# Redesigning an antibody against a Doc2 alpha C2 domain

The target is a C2 domain of human double C2-like domain-containing protein alpha: ALGTLEFDLLYDRASCTLHCSILRAKGLKPMDFNGLADPYVKLHLLPGACKANKLKTKTQRNTLNPVWNEDLTYSGITDDDITHKVLRIAVCDEDKLSHNEFIGEIRVPLRRLKPSQKKHFNI

The starting binder is an antibody Fv: VH: QVQLVQSGAEVKKPGSSVKVSCKASGGTFSKGATHWVRQAPGQGLEWMGGIKLDRDYTDYNQRFKGRVTITADESTSTAYMELSSLRSEDTAVYYCARTPDDDPEAFYFAYWGQGTLVTVSS VL: DIVMTQTPLSLSVTPGQPASISCRSSQSVVDIFGDIYLHWYLQKPGQSPQLLIYFASDRASGVPDRFSGSGSGTDFTLKISRVEAEDVGVYYCMQSYQTPHTFGQGTKLEIK

In silico complex, binder last:
Amino acid sequence: ALGTLEFDLLYDRASCTLHCSILRAKGLKPMDFNGLADPYVKLHLLPGACKANKLKTKTQRNTLNPVWNEDLTYSGITDDDITHKVLRIAVCDEDKLSHNEFIGEIRVPLRRLKPSQKKHFNI
Amino acid sequence: QVQLVQSGAEVKKPGSSVKVSCKASGGTFSKGATHWVRQAPGQGLEWMGGIKLDRDYTDYNQRFKGRVTITADESTSTAYMELSSLRSEDTAVYYCARTPDDDPEAFYFAYWGQGTLVTVSS
Amino acid sequence: DIVMTQTPLSLSVTPGQPASISCRSSQSVVDIFGDIYLHWYLQKPGQSPQLLIYFASDRASGVPDRFSGSGSGTDFTLKISRVEAEDVGVYYCMQSYQTPHTFGQGTKLEIK
Repeated sequence: ALGTLEFDLLYDRASCTLHCSILRAKGLKPMDFNGLADPYVKLHLLPGACKANKLKTKTQRNTLNPVWNEDLTYSGITDDDITHKVLRIAVCDEDKLSHNEFIGEIRVPLRRLKPSQKKHFNI
Repeated sequence: QVQLVQSGAEVKKPGSSVKVSCKASGGTFSKGATHWVRQAPGQGLEWMGGIKLDRDYTDYNQRFKGRVTITADESTSTAYMELSSLRSEDTAVYYCARTPDDDPEAFYFAYWGQGTLVTVSS
Repeated sequence: DIVMTQTPLSLSVTPGQPASISCRSSQSVVDIFGDIYLHWYLQKPGQSPQLLIYFASDRASGVPDRFSGSGSGTDFTLKISRVEAEDVGVYYCMQSYQTPHTFGQGTKLEIK
């Protein structure tokens, strides 16, 4: 079991912005020898690998039940983007000199969003 | 912008030790990682190890484990690499390099010191 | 350890012509997110290495757009669309997927 992640998504068509409120996770898998993790959330707006498609939260230290309560915003998001793009939401453990360990991920096709309607997820 | 200034060149005898310093300015010293990379004359680049202070984490290339010690001092924003039991094969330019301090996934060397030549000869 | 193999080891190019450098890793340097931990450095004569490309394809600050990187998995390419005199030096690929971080042997670029 990878635990749960709670977040809100809102597409504001008037301002061409996608608002991602990353709230909290519960029951994360332990990633280090102390039985804890230093989790952060990484957003990828797919397709695309450029910096503008990637956002992340700050890291929460020594917890398997992190609370971030962070608002992350993509600018320049068109109706075409909503139709075609997928938001990848990943939880990672910040702890190394090389690639950070993956804990789990969720993919949300943006076409599931209705303009100006906040949608809550707890998965 | 992060700038890295290393200590000066050293001439050492076999069996001795050398300690190279790397002073950083700019950025947040504890957030980025400091790595040490060496280059023997006419040769390529070889990673020696690295340190990340905010995580109290150090790792070494196994071929140097037991001979290399990497430390850092946040109050002076200075990293150190000490190589013991020197041999002639350790003659090289030793570089410090740092990762960006604003991205926990940026495991690439954005900033490099000027290099420190260490010559080991009898 | 992940072995990084560059080809060619030496390259002589007429100014204004393209150049291409290959880097192959002994195992994948791509994580389960699809993020690629392959980076390129240029060491100009008498200088320290400098970051050129990170994450396989992202140009570092100040790097001209005639430099481009591509590839995934184990096969990566650095391209220079029009070689200039200032591009002379040794190009290294590096993986940071796991420790020890490892570099390719280097590719020396010269102007002919």

The site spans a beta-sheet face and its neighboring loops. The sheet presents Y40, the lysines K42, K54 and K56, and a nonpolar patch of A90, C92 and F102 beside R88. One loop, from E94 to N100, carries acidic groups and the hydrophobic L97.

Binder residues are marked heavy or light and numbered sequentially along each chain; unmarked residues belong to the target. All structures and binding effects here are computed, not measured. Each mutant is built on and compared with the current lead, initially the starting binder.

## Heavy P104T + light Q98H

Heavy P104, in CDR-H3, rests against Y40, K56 and E94, while light Q98 grazes S98. Is replacing them harmful or helpful? Neither, the prediction suggests. Threonine keeps only the E94 contact and histidine stays peripheral, yet the pair seems tolerated.

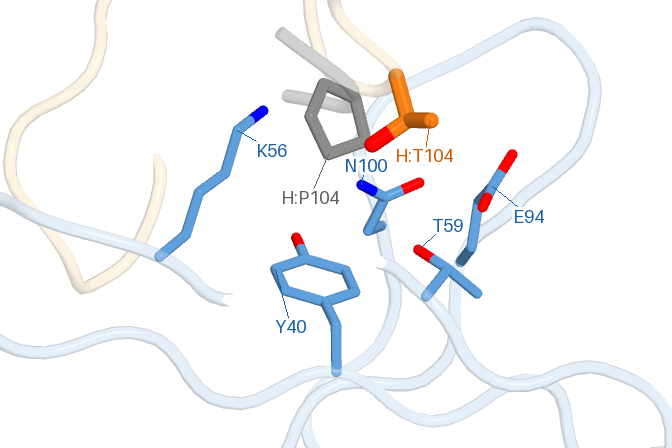
Heavy P104T near Y40, K56 and E94, with the old side chain gray, the new one orange and target residues blue. Only one of the repeated predictions is pictured each time, with dashes for its possible hydrogen bonds; the text follows the consensus of the predictions, so the two can differ.

## Light H101L

Light H101, in CDR-L3, hydrogen-bonds to the L97 backbone and touches S98. Does leucine damage the interface? No, predicted binding holds. Leucine's side chain cannot make that bond, but the pose is too uncertain to show what compensates.

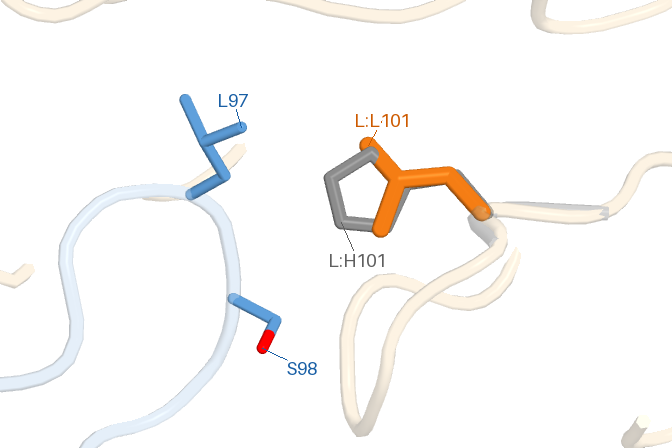
Light H101L near L97 and S98, with the old binder overlaid on the new pose.

## Heavy D59Y

Heavy D59, in CDR-H2, just reaches L97. Would binding suffer with tyrosine here? No, it is expected to hold steady. A ring could cover a leucine, but no reliable pose shows that happening.

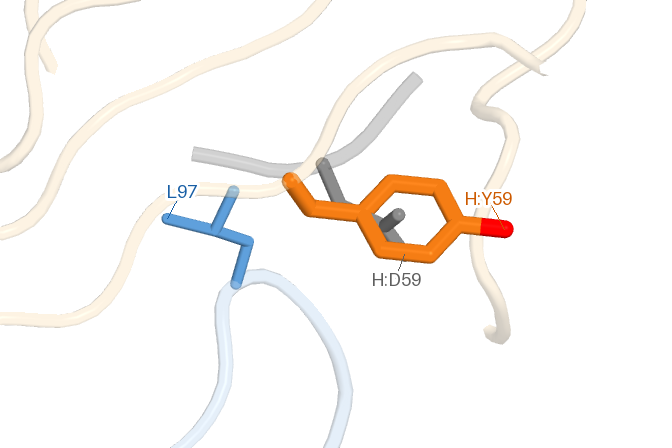
Heavy D59Y beside L97.

## Light I32V + light Y54W + light S96N

Light I32 leans on F102, light Y54 hydrogen-bonds to K51, and light S96 skims S98 and H99. Does this trio help or harm? It probably harms predicted binding. With the pose unresolved, no single substitution can be blamed.

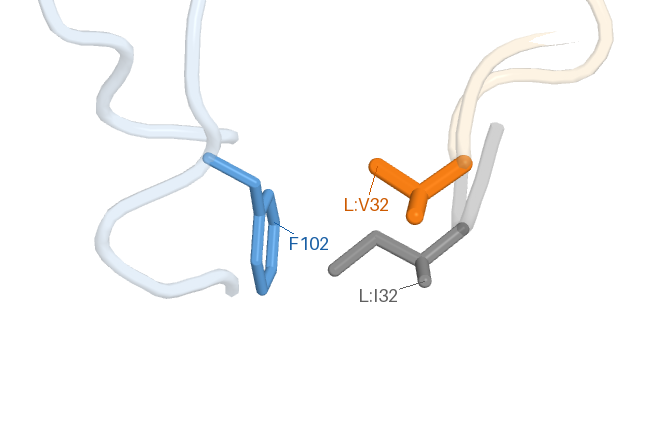
Light I32V beside F102.

## Heavy Y57I + light I32R

Heavy Y57, in CDR-H2, lies against K96 and L97, and light I32, in CDR-L1, meets F102. Does this pair damage the interface? No, predicted binding improves, and this becomes the current lead.

Isoleucine keeps the tyrosine's contacts and adds D95, while arginine still meets F102. Nearby, light D31 gains a salt bridge to K42. The branched side chain may fit the target loop better, and arginine's long stem can pack against a ring, but either substitution could explain the gain.

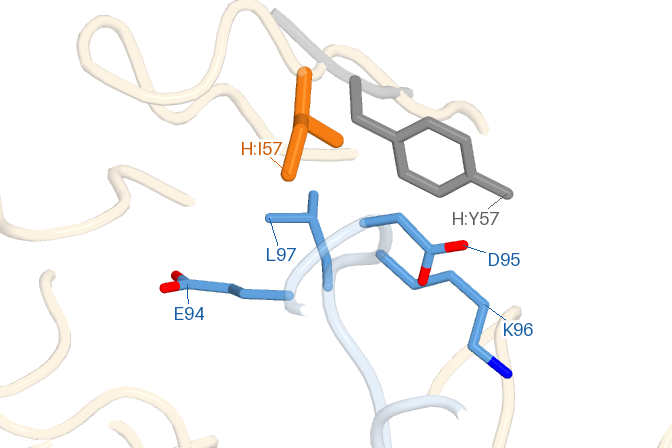
Heavy Y57I beside D95, K96 and L97.

## Heavy I57K + heavy D102W + heavy P104V

Heavy I57 covers D95 through L97, heavy D102 pairs with K58, and heavy P104 touches Y40 and E94. Would binding suffer if all three changed? No, it is predicted to stay level.

Lysine forms a salt bridge with D32, tryptophan finds no lasting contact, and valine preserves the proline's packing and backbone bond to N100. Gains and losses may cancel.

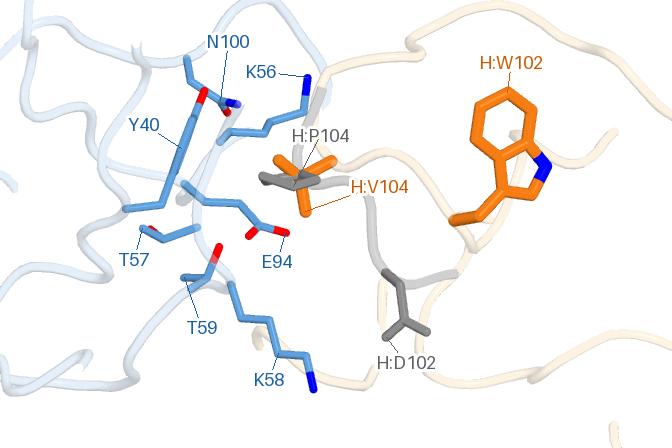
Heavy P104V and heavy D102W near Y40, K58, E94 and N100.

## Heavy I51M + heavy E105I + light F33Y

Heavy I51 grazes L97. Heavy E105 hydrogen-bonds to Y40 and pairs with K42, K54 and K56, while light F33 covers the nonpolar patch. Is this mutant harmful or helpful? Harmful, by prediction.

No dependable pose emerges. Isoleucine cannot balance the lysines, and a tyrosine hydroxyl may suit the patch poorly, but both reasons are inferences.

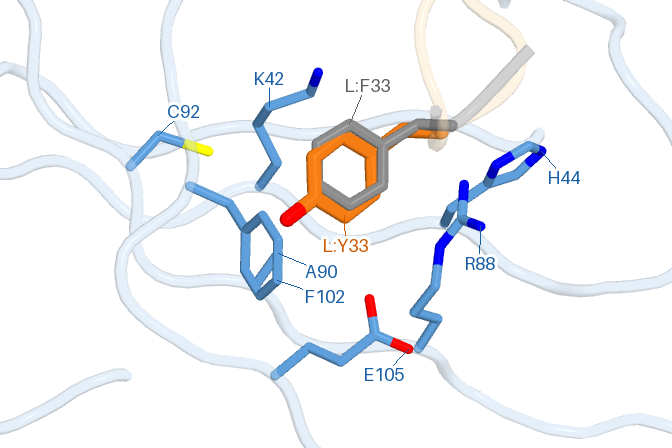
Light F33Y near R88, A90, C92 and F102.

## Heavy D54E + light H101L

The backbone of heavy D54 hydrogen-bonds to R61, and light H101 bonds to the L97 backbone. Does changing both damage the interface? No, computed binding holds. Both bonds disappear, but a new backbone bond between light S96 and H99 may help compensate.

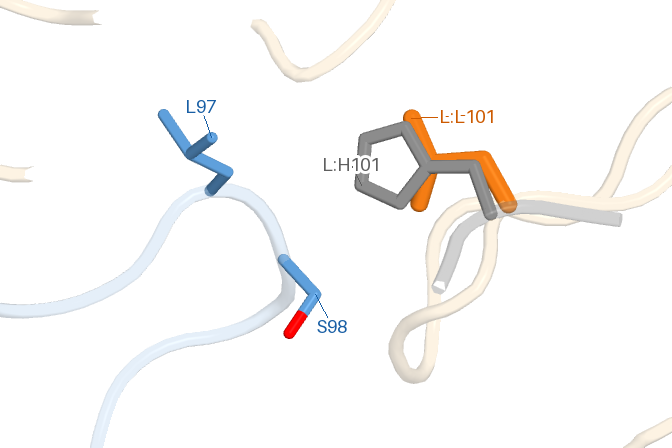
Light H101L beside L97 and S98.

## Heavy D101E + light V29I + light Q98E

Heavy D101 and light V29 have no lasting target contact, and light Q98 only brushes S98. Would these substitutions cost any binding? No, predicted binding improves, and all three carry forward.

The new residues make no additional target contacts, so direct interactions do not explain the gain. The backbones of light R32 and light F33 now bond to R88 and K54 respectively, suggesting that CDR-L1 settles differently.

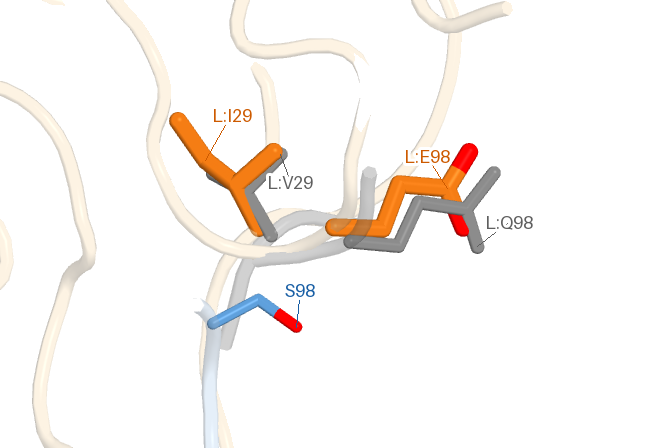
Light Q98E and light V29I, shown with S98.

## Light R32P + light D35E + light E98Q

Light R32 touches F102 and bonds to R88, light D35 pairs with K42 and K54, and light E98 brushes S98. Do these substitutions help or harm? They harm modelled binding.

Glutamate keeps both salt bridges and glutamine still brushes S98. Proline loses the arginine's contacts, and neighboring light F33 loses its bond to K54. Proline may distort the loop, though undoing light Q98E could also matter.

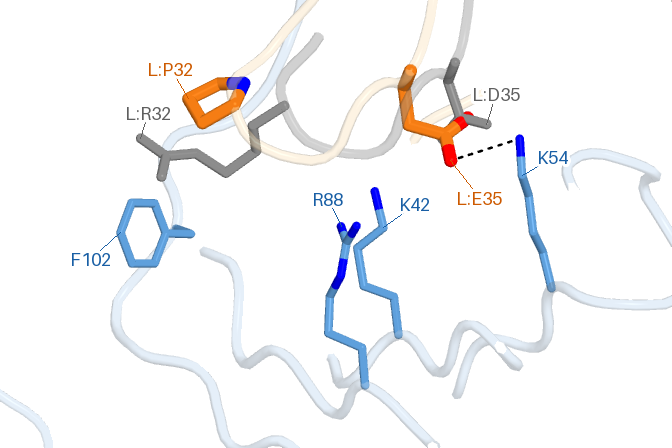
Light D35E and light R32P near K42, K54, R88 and F102.

## Heavy D102Y + light Y54D

Heavy D102 pairs with K58, and the framework residue light Y54 hydrogen-bonds to K51. Does this exchange damage the interface? Yes, predicted binding slips slightly. Tyrosine touches K58 without a complementary charge, and aspartate appears too short to engage K51 well.

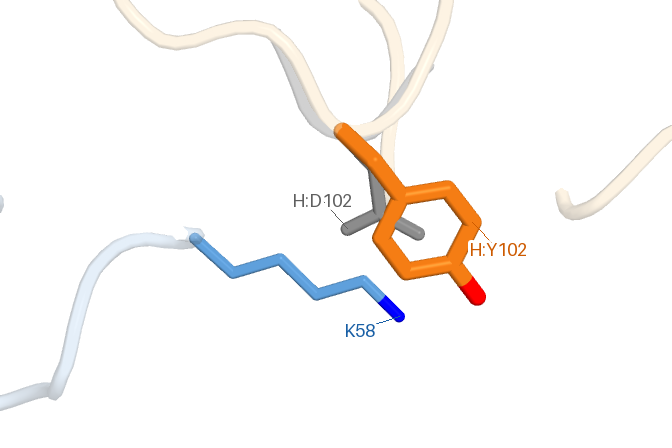
Heavy D102Y beside K58.

## Light H101L on the current lead

Light H101 still hydrogen-bonds to the L97 backbone. Would binding suffer with leucine in this background? Yes, it is predicted to weaken.

The bond is lost, as are the salt bridges from heavy R55 to E94 and heavy E105 to K56. Earlier leads tolerate the same substitution, so its cost probably depends on how the surrounding interface adjusts.

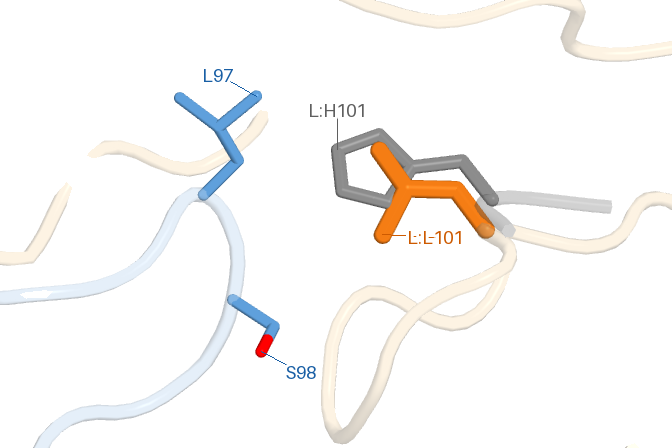
Light H101L with L97 and S98.

## Heavy F107S

Heavy F107, in CDR-H3, presses against L97, S98 and N100. Is serine harmful or helpful? Slightly helpful, the prediction suggests, and it joins the current lead.

Serine hardly reaches L97 and nothing new forms, so the contacts leave this unexplained. Removing the ring may ease crowding against the target loop.

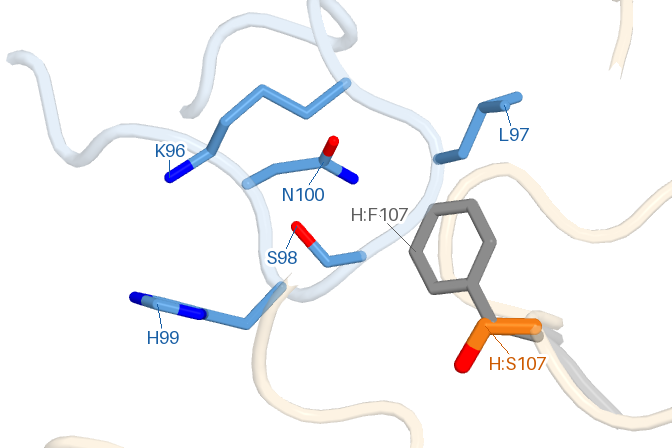
Heavy F107S beside the target loop from K96 to N100.

## Light G34W

Light G34, in CDR-L1, lies at the fringe of A49 and K54. Does tryptophan damage the interface? No, modelled binding holds. The ring settles on A49 while light D58 loses touch with K51, possibly an even trade. The lead keeps glycine.

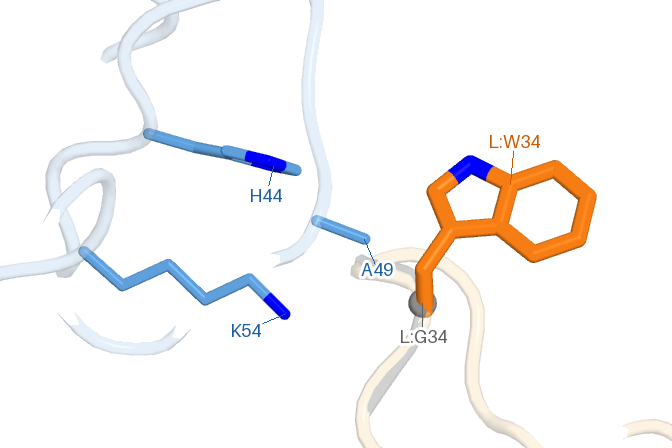
Light G34W near H44, A49 and K54.

## Heavy P104H + light D35W + light Y97N

Heavy P104 meets Y40 and E94, light D35 pairs with K42 and K54, and light Y97 holds H99 through packing and backbone bonds. Would replacing them hurt binding? Yes, the predicted loss is large.

The pose is unreliable, but removing an acid beside the lysines while adding bulk is a plausible cause.

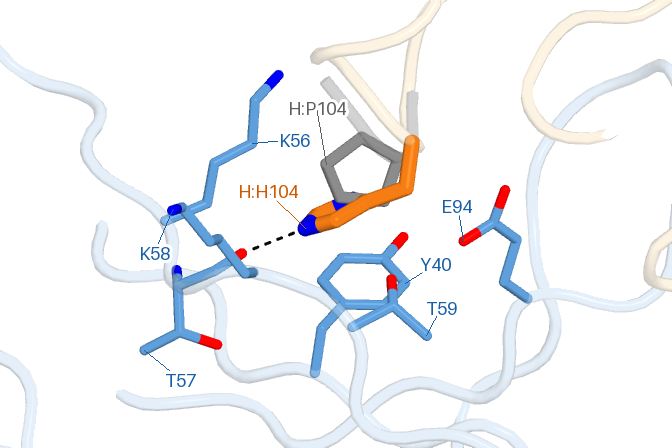
Heavy P104H near Y40, K56 and E94.

## Heavy D103Q + heavy E105W + light E98H

Heavy D103 pairs with K56, heavy E105 engages Y40, K42 and K56, and light E98 skims S98. Is replacing these acids harmful or helpful? Very harmful, by prediction.

Glutamine touches K56, tryptophan spreads from Y40 to N100, and histidine stays peripheral. Both heavy-chain positions lose their salt bridges, suggesting that extra packing cannot replace charge pairing here.

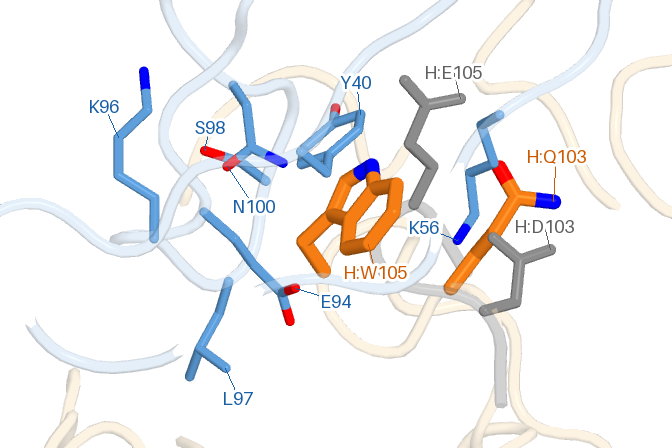
Heavy E105W and heavy D103Q near Y40, K56 and N100, with the old binder overlaid on the new pose.

## Heavy P104M + light F33L + light Y97H

Heavy P104 touches Y40 and E94, light F33 covers the nonpolar patch, and light Y97 holds H99. Does this mutant damage the interface? Yes, computed binding suffers.

Histidine preserves the H99 contacts. Methionine loses E94 and the backbone bond to N100, and leucine no longer reaches K42 or C92, making those two substitutions the likelier causes.

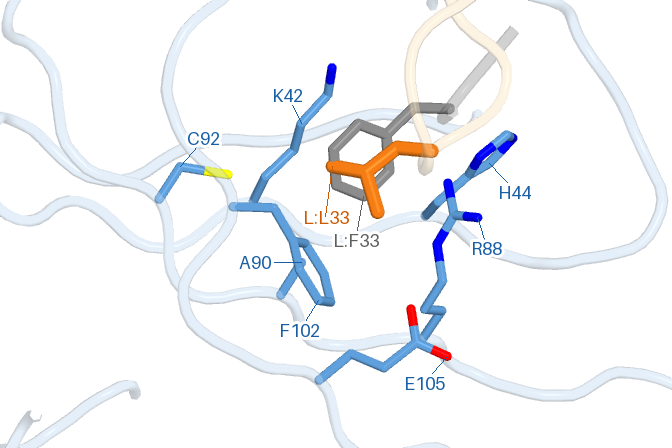
Light F33L near K42, A90, C92 and F102.

## Heavy I51W + heavy P104F + light F33R

Heavy I51 grazes L97, heavy P104 sits against Y40 and E94, and light F33 spans the patch flanked by K42 and R88. Would binding suffer with these replacements? Yes, it is predicted to fall sharply.

There is no trustworthy pose. Arginine would bring positive charge to an already basic surface, and the two new rings may crowd their neighbors.

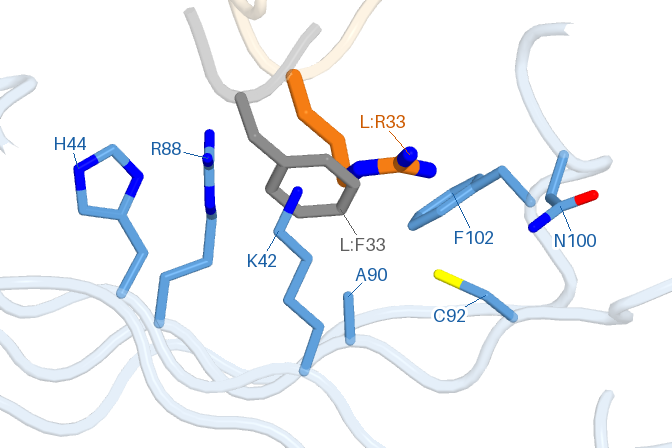
Light F33R near K42, R88, C92 and F102.

## The resulting design

The best design carries heavy Y57I + D101E + F107S and light V29I + I32R + Q98E: VH: QVQLVQSGAEVKKPGSSVKVSCKASGGTFSKGATHWVRQAPGQGLEWMGGIKLDRDITDYNQRFKGRVTITADESTSTAYMELSSLRSEDTAVYYCARTPEDDPEASYFAYWGQGTLVTVSS VL: DIVMTQTPLSLSVTPGQPASISCRSSQSIVDRFGDIYLHWYLQKPGQSPQLLIYFASDRASGVPDRFSGSGSGTDFTLKISRVEAEDVGVYYCMQSYETPHTFGQGTKLEIK

It is predicted to bind far better than the starting binder, with moderate confidence in the modelled interface.

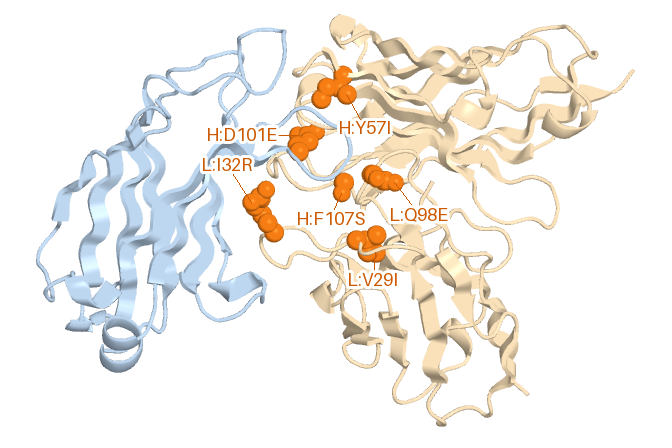
The final complex, with the target pale blue, the binder pale orange and the substituted side chains as orange spheres.

## What this target wants

The predictions favor acids facing the target's lysines: heavy D102 at K58, heavy D103 at K56, heavy E105 at K42 and K56, and light D35 at K42 and K54. They also favor phenylalanine at light 33 over the nonpolar patch and a compact residue at heavy 104, where proline, threonine and valine all appear acceptable. These preferences are inferred from combined substitutions.

Along the target loop, the favored design pairs heavy K52 and heavy R55 with E94, lays heavy I57 against D95 through L97, and holds H99 with light Y97. Histidine is the safer choice at light 101, and serine slightly outperforms phenylalanine at heavy 107. Arginine at light 32 and modest substitutions outside the main contacts also accompany predicted gains.

The predictions argue against trading the acids at heavy 105 or light 35 for hydrophobic side chains, putting bulk at heavy 104, placing proline at light 32, or replacing light F33, especially with a positive charge.